Researcher: The binder covers the edge of a strand and the neighbouring helices on the target, a short subunit dehydrogenase from Pseudomonadota.

The target sequence is MSINGKVVLVTGAGQGIGRGIALRLARDGADIALVDLNDDKIKLVAEEVKALGRRAITIKADISVREEVFAAVNEAEKQLGGFDVIVNNAGISQTKNLLSVTSRK

The starting minibinder, of 73 residues, is MIIINIYYKDDDFYIKVKDGDKEYKIYVHKEDDEIYIKILNKNIPEEAIKDLKNLPLYYILYGLGDGKIILLD

The predicted pose of the binder on its target:
Amino acid sequence: MSINGKVVLVTGAGQGIGRGIALRLARDGADIALVDLNDDKIKLVAEEVKALGRRAITIKADISVREEVFAAVNEAEKQLGGFDVIVNNAGISQTKNLLSVTSRK
Amino acid sequence: MIIINIYYKDDDFYIKVKDGDKEYKIYVHKEDDEIYIKILNKNIPEEAIKDLKNLPLYYILYGLGDGKIILLD
């Protein structure tokens, strides 16, 4: 599939592999919702995504906490209009919480 | 919607890709400028390999860094 014009949510997006994935997807035309516990780091990544000409939002969230996952997904849907791809890069237990939220939709 | 889960183990990782009822399990090993991938699904038909090229998987692999992607049989 072409990623151009798609909306992607990436967890663990503030550094490492998550940051790399987010920037690669943005370079190829995706808008990115960046989710991480470290708000400062994802704000830096968001500026890099915007410099590539794409939309970016940042959401500080502990995805091991169900209520924070719900809030993050809802906020990203409001700002970017929904998701085509979800990339869970934050671990197995955090993945379970995120899948629980998306399954309810 | 496509859901991609990344699981880390030692120096390698596994990727599970879910696209509706289809699910792919992929082992990934990065060494220098090469990215080795192996599809872990049993009894994988050749059409499923084509399906992987239509998923955002290659964008995620290239997000690991510049490197040649090598599919292991």

How do they meet?

Modeller: The binder's first strand pairs with the target's backbone at D84, I86 and N88, while its second helix lies against target I17, I21, R24, L25 and D28. Every structure and binding outcome here comes from computer prediction, with nothing measured in an assay. Substitutions are always in the binder, and each variant is compared with the parent sequence, the best design up to that point.

Researcher: Take I4→R + G63→V. Binder I4 makes backbone hydrogen bonds to target I86 and N88 and rests on V87. G63, in the second helix, grazes target G20, I21 and R24.

Modeller: The result is a large predicted loss, with no reliable placement of the binder. Arginine may bring charge into a nonpolar spot, or valine may crowd the target's helix, but the two effects cannot be separated.

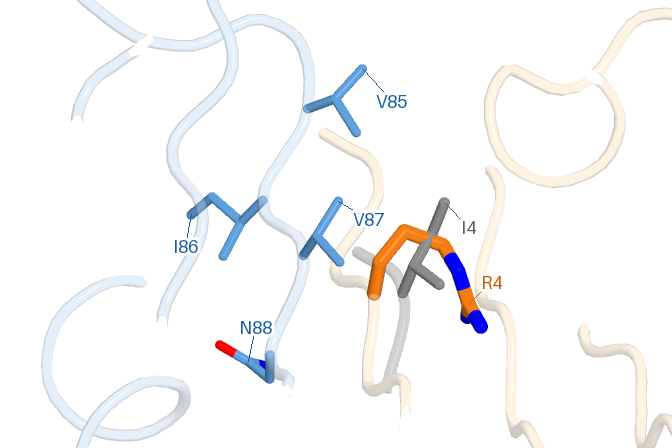
I4→R, laid onto the parent's pose, near target V85, I86, V87 and N88, with the old side chain gray, the new one orange and target residues blue. Here and below, any dashes link polar atoms that lie close in one sampled model; some don't hold up in repeat predictions, and the text doesn't count them.

Researcher: What about K25→Y + P56→K + L64→G? K25 has no lasting target contact, while P56 and L64 in the second helix meet target V85 and I17, respectively.

Modeller: That gives a predicted loss. Y25 and K56 hold no steady contact, and G64 only brushes target R24. The binder shifts, gaining contacts with target I17 and M1 elsewhere but losing others with target M1, I3 and L99. Removing two nonpolar contacts plausibly unseats the helix.

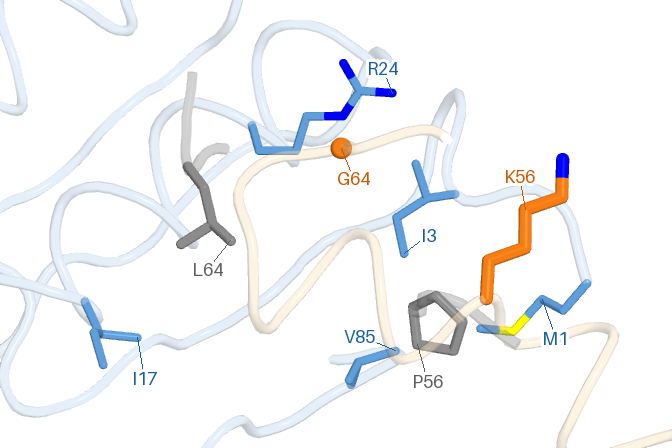
P56→K + L64→G, with target I17, R24 and V85.

Researcher: And E34→K? This glutamate, on the binder's fourth strand, makes no steady contact with the target.

Modeller: The prediction is essentially unchanged. Lysine makes none either, so the reversed charge probably lies too far from the interface to matter.

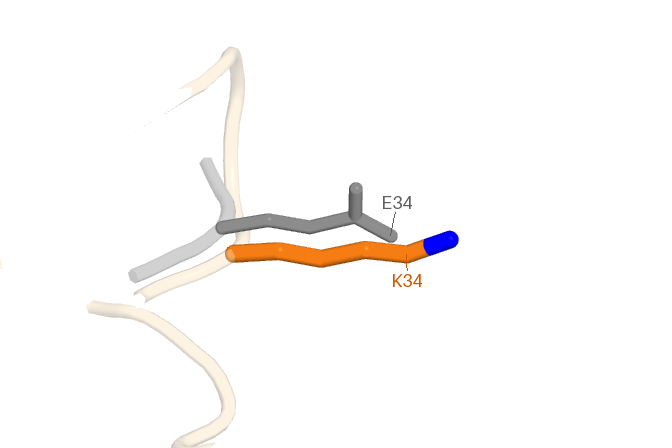
E34→K, with no target residue near enough to draw.

Researcher: Consider I6→R + Y8→Q, on the first strand. I6 bonds to the backbone of target N88 and touches N89. Y8 lies against target I17 and N89, hydrogen bonding to the latter.

Modeller: A predicted loss follows. R6 keeps the backbone bond, reaches target I17 and hydrogen bonds to N89, but Q8 loses hold of the target. The arginine may not make up for the missing ring, though either substitution could be responsible.

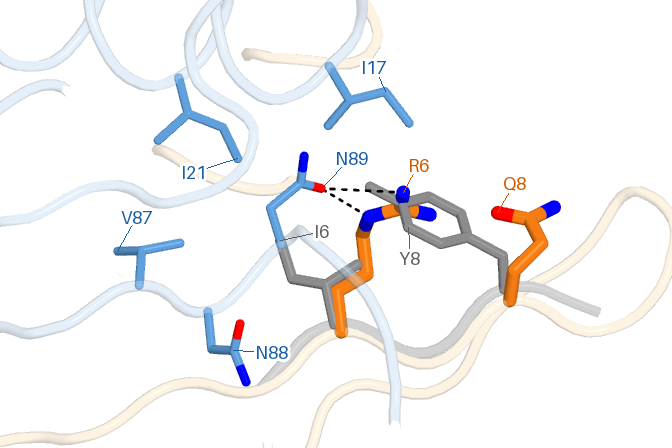
I6→R + Y8→Q, with target I17, N88 and N89.

Researcher: How does D33→G fare? D33 sits in a binder loop with no regular target partner.

Modeller: It comes out about level. Glycine has no partner either, and loops often accommodate its flexibility. The contact between binder I3 and target L99 drops out at no evident cost.

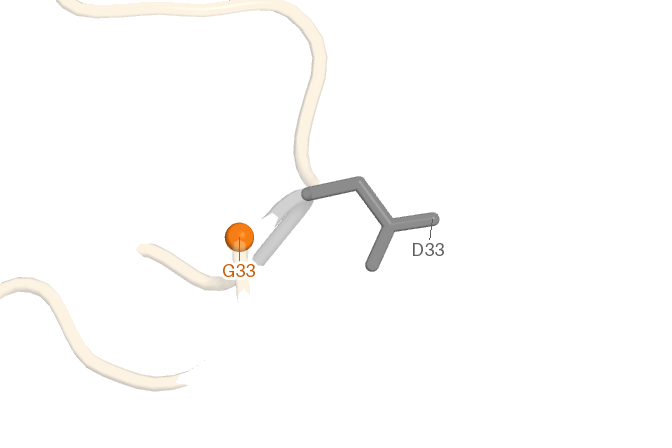
D33→G, with no target residue within drawing range.

Researcher: Next is I6→M + F13→K + L64→N. I6 meets target N88 and N89, F13 on the second strand has no steady contact, and L64 leans on target I17.

Modeller: Together they bring a predicted loss. M6 keeps the old contacts, K13 skims target I17, and N64 comes away. Binder P56 picks up target I3, but Y8 leaves target I17 and Y62 leaves target R24. I suspect that polar side chains are poor company for the nonpolar I17.

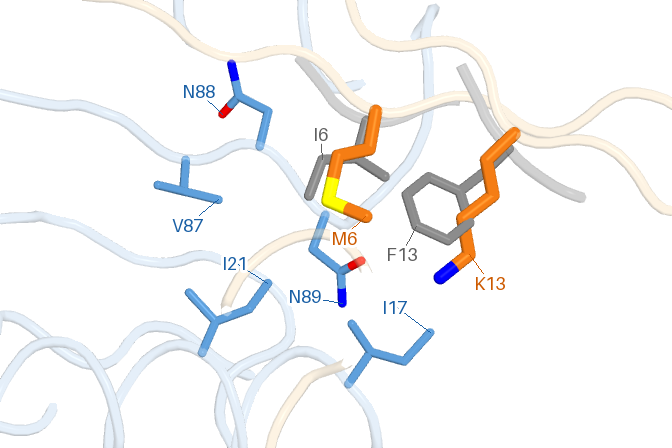
I6→M + F13→K, with target I17, N88 and N89.

Researcher: What does N5→Q do? N5, in the paired strand, rests against target T95.

Modeller: It produces a large predicted loss, and the complex can no longer be modelled with confidence. Glutamine has the same amide on a chain one carbon longer, and without dependable contacts the cause is unclear.

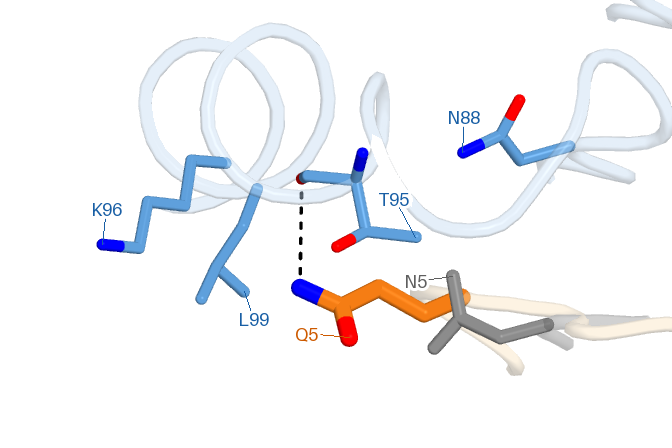
N5→Q, with target N88, T95 and L99.

Researcher: Then I4→F + N5→Q + Y8→N? In the parent sequence, I4 lies on target V87, N5 on T95, and Y8 on I17 and N89.

Modeller: There is no appreciable predicted change. F4 keeps the backbone bonds and covers target V85 as well as V87. Q5 hydrogen bonds to target N88, T95 and the backbone of A90, while N8 hardly reaches I17 or N89. Glutamine at 5 therefore depends on its neighbours. The phenylalanine may steady the strand, but it is not tested alone.

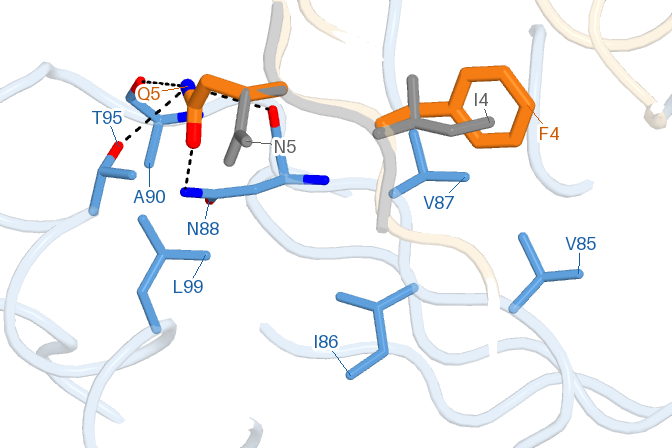
I4→F + N5→Q, with target V85, V87, N88, A90 and T95.

Researcher: And I4→S alone, at the residue that pairs with target I86 and N88 and touches V87?

Modeller: The predicted loss is large, and no trustworthy binding arrangement emerges. Serine has the same backbone groups, so the side chain evidently matters. Since phenylalanine is tolerated in the previous variant, this position probably needs nonpolar bulk.

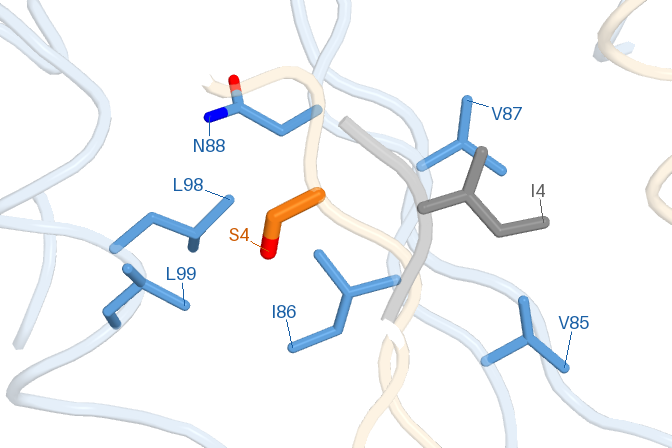
I4→S, with target V85, I86, V87 and N88.

Researcher: What about Y59→V? This tyrosine on the second helix spans target I3, L25 and D28.

Modeller: Predicted binding stays much the same. Valine retains only target L25, while binder F13 gains a contact with target I17. A smaller nonpolar group may be enough here, or the new contact may compensate.

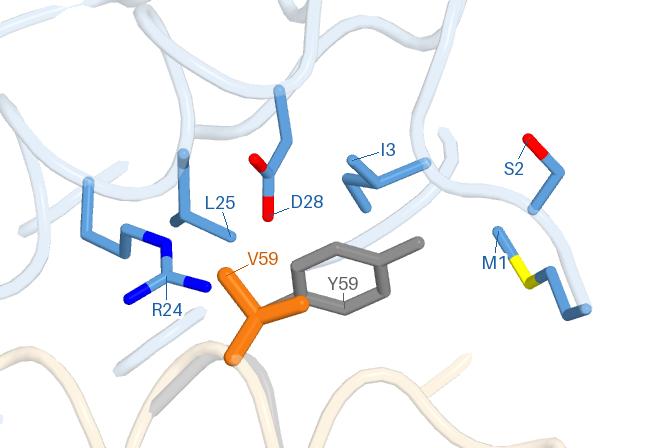
Y59→V, with target I3, L25 and D28.

Researcher: Take I60→V + L64→I, on the same helix. I60 sits against target I21 and V87, and L64 against target I17.

Modeller: This is a predicted gain, and the variant becomes the parent sequence. V60 keeps both contacts, while I64 only grazes target I17. The contacts do not explain the gain. Slightly different nonpolar shapes may let the helix settle better, but neither substitution can be credited separately.

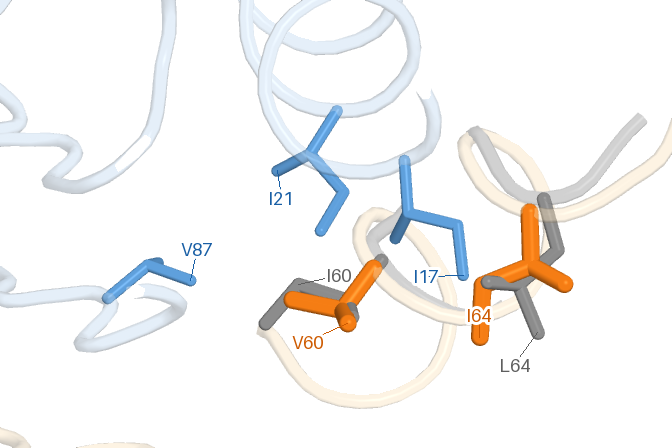
I60→V + L64→I, with target I17, I21 and V87.

Researcher: Now I3→T + K18→N. Binder I3, in the first strand, contacts target L99 and T102. K18, in the second, has no steady partner on the target.

Modeller: Neither a gain nor a loss is predicted. T3 merely brushes target I86, and N18 stays out of contact. Threonine is branched like isoleucine and suits a strand, which may be why the lost packing is tolerated.

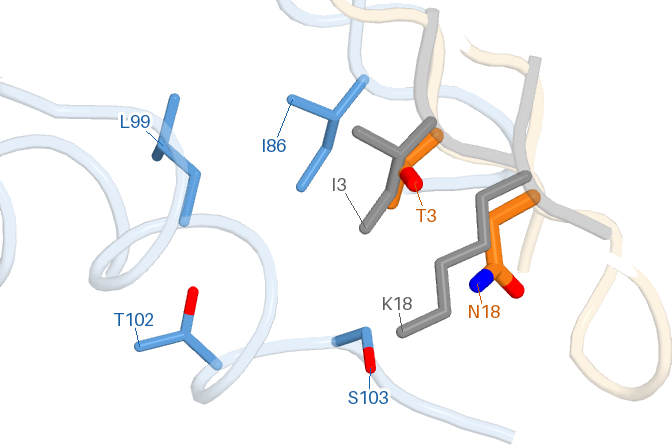
I3→T + K18→N, with target I86, L99 and T102.

Researcher: How about M1→L + I3→T + G63→Y? Binder M1 touches target F83, I86 and T102, binder I3 touches L99 and T102, and G63 lies lightly against the target helix from I17 to R24.

Modeller: The combination shows a predicted loss. L1 meets target F83, V85 and I86, and T3 makes only faint contacts. Y63 presses on target I17 and G20, while binder V60 loses target V87. The ring may wedge the helices apart, although the other substitutions could contribute.

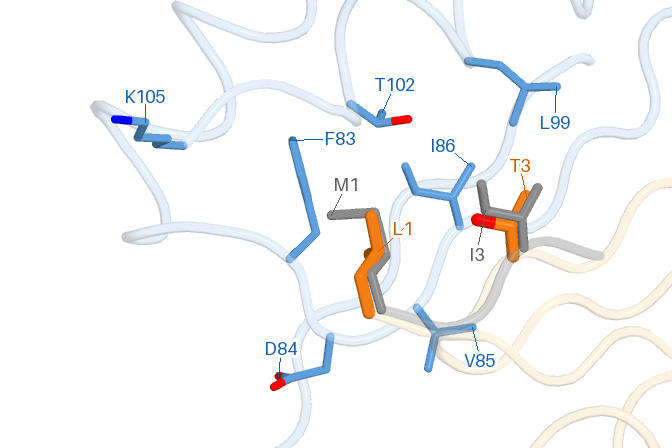
M1→L + I3→T, with target F83, V85, I86, L99 and T102.

Researcher: And I3→T + H29→R + K53→L? Binder I3 rests on target L99 and T102. H29, in the third strand, and K53, in the first helix, have no persistent target contacts.

Modeller: Here there is a predicted gain, so all three pass into the parent sequence. T3 skims target I86 and L99, and neither R29 nor L53 engages the target, leaving the gain unexplained by contacts. The two might help the binder's own fold, since the earlier variants with I3→T show no gain, but that is an inference.

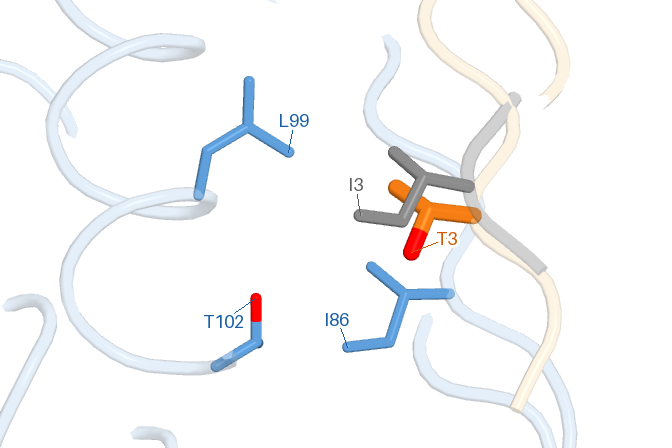
I3→T, with target I86, L99 and T102.

Researcher: What happens with Y62→R? Y62, on the second helix, lies against target R24.

Modeller: The parent sequence takes this one up, as it gives a predicted gain. R62 still lies against target R24, binder Y58 now hydrogen bonds to that arginine, and binder M1 loses target F83. Two positive charges would not attract, so the benefit may be indirect, with the flexible side chain letting R24 reach Y58.

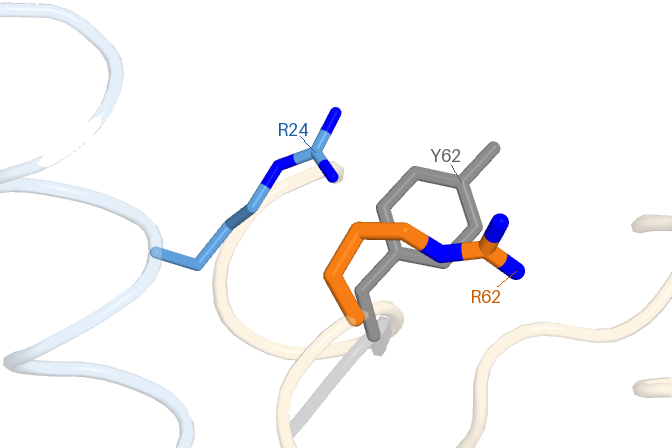
Y62→R, with target R24.

Researcher: Consider Y59→R + I64→M. Y59 now covers target I3, R24, L25 and D28 and hydrogen bonds to D28, while I64 contacts target I17.

Modeller: They lead to a large predicted loss. R59 keeps target I3 and L25 and forms a salt bridge with D28, and M64 still reaches target I17. However, binder F13 loses target I17, and the bond from Y58 to target R24 disappears. The salt bridge may not repay placing a charge beside nonpolar residues and R24, though methionine could share the blame.

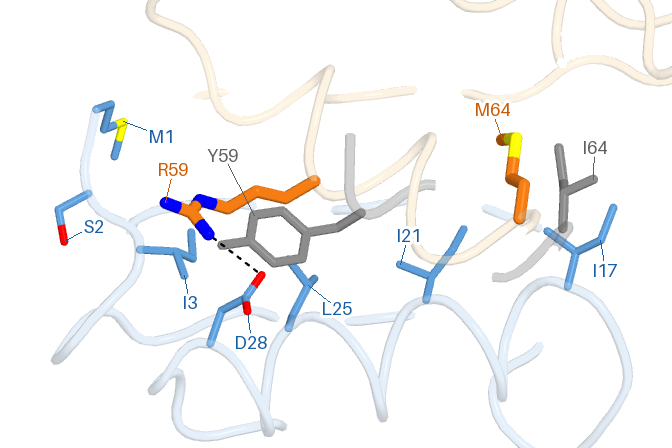
Y59→R + I64→M, with target I3, I17, L25 and D28.

Researcher: And I4→H + I6→L? I4 pairs with the backbone of target I86 and N88. I6 pairs with N88 and touches N89.

Modeller: A large loss is predicted, although those contacts survive and H4 also touches target V87. The contacts leave this unexplained. Histidine may be too polar for the site, and leucine favors a strand less than isoleucine does.

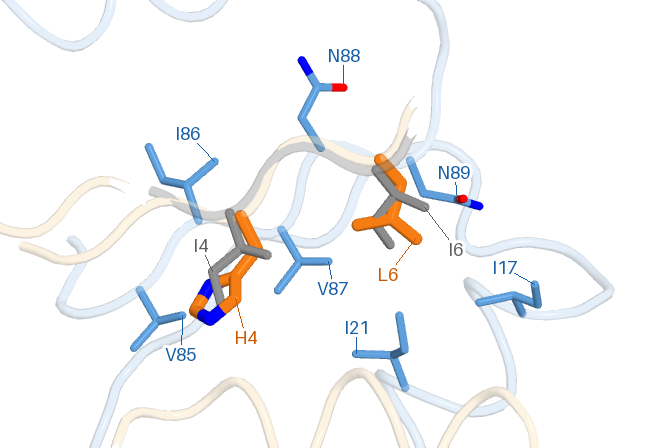
I4→H + I6→L, with target I86, V87, N88 and N89.

Researcher: Which design comes out best overall?

Modeller: The one carrying I3→T + H29→R + K53→L + I60→V + Y62→R + L64→I. It shows a large predicted gain over the start, with a confidently modelled interface.

Its sequence is MITINIYYKDDDFYIKVKDGDKEYKIYVRKEDDEIYIKILNKNIPEEAIKDLLNLPLYYVLRGIGDGKIILLD

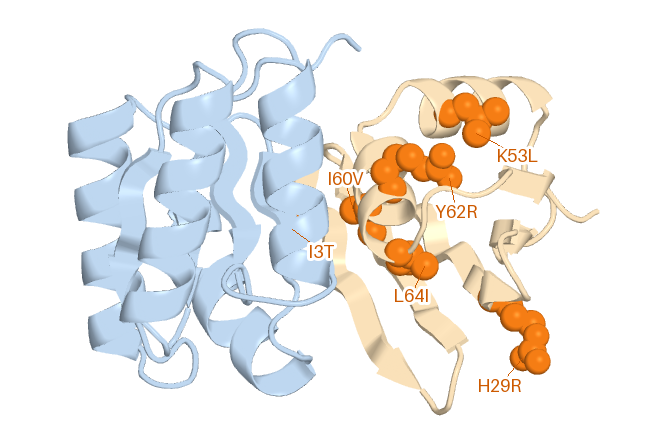
The final complex, with the target pale blue, the binder pale orange and side chains that differ from the start as orange spheres.

Researcher: So what does this target want from a binder?

Modeller: The predictions favor a strand whose positions 2, 4 and 6 pair with the backbone of target D84, I86 and N88. Position 4 appears to need a bulky nonpolar side chain, and the best design keeps isoleucine at 6. Asparagine is the safer choice at 5, while threonine suffices at 3.

They also favor nonpolar cover for the target's hydrophobic patch, with binder Y8, F13 and I64 around target I17, V60 on I21, and P56 on V85. Tyrosine at 59 spans target L25 and D28, though valine is tolerated in an earlier parent sequence. Target R24 is best served by binder R62 alongside a hydrogen bond from Y58.

Polar or charged residues at 4 and glycine or asparagine at 64 accompany predicted losses, as do larger side chains at 63 and arginine at 59. Most of that evidence comes from combined substitutions, and the firmest warnings are against serine at 4 and glutamine introduced alone at 5.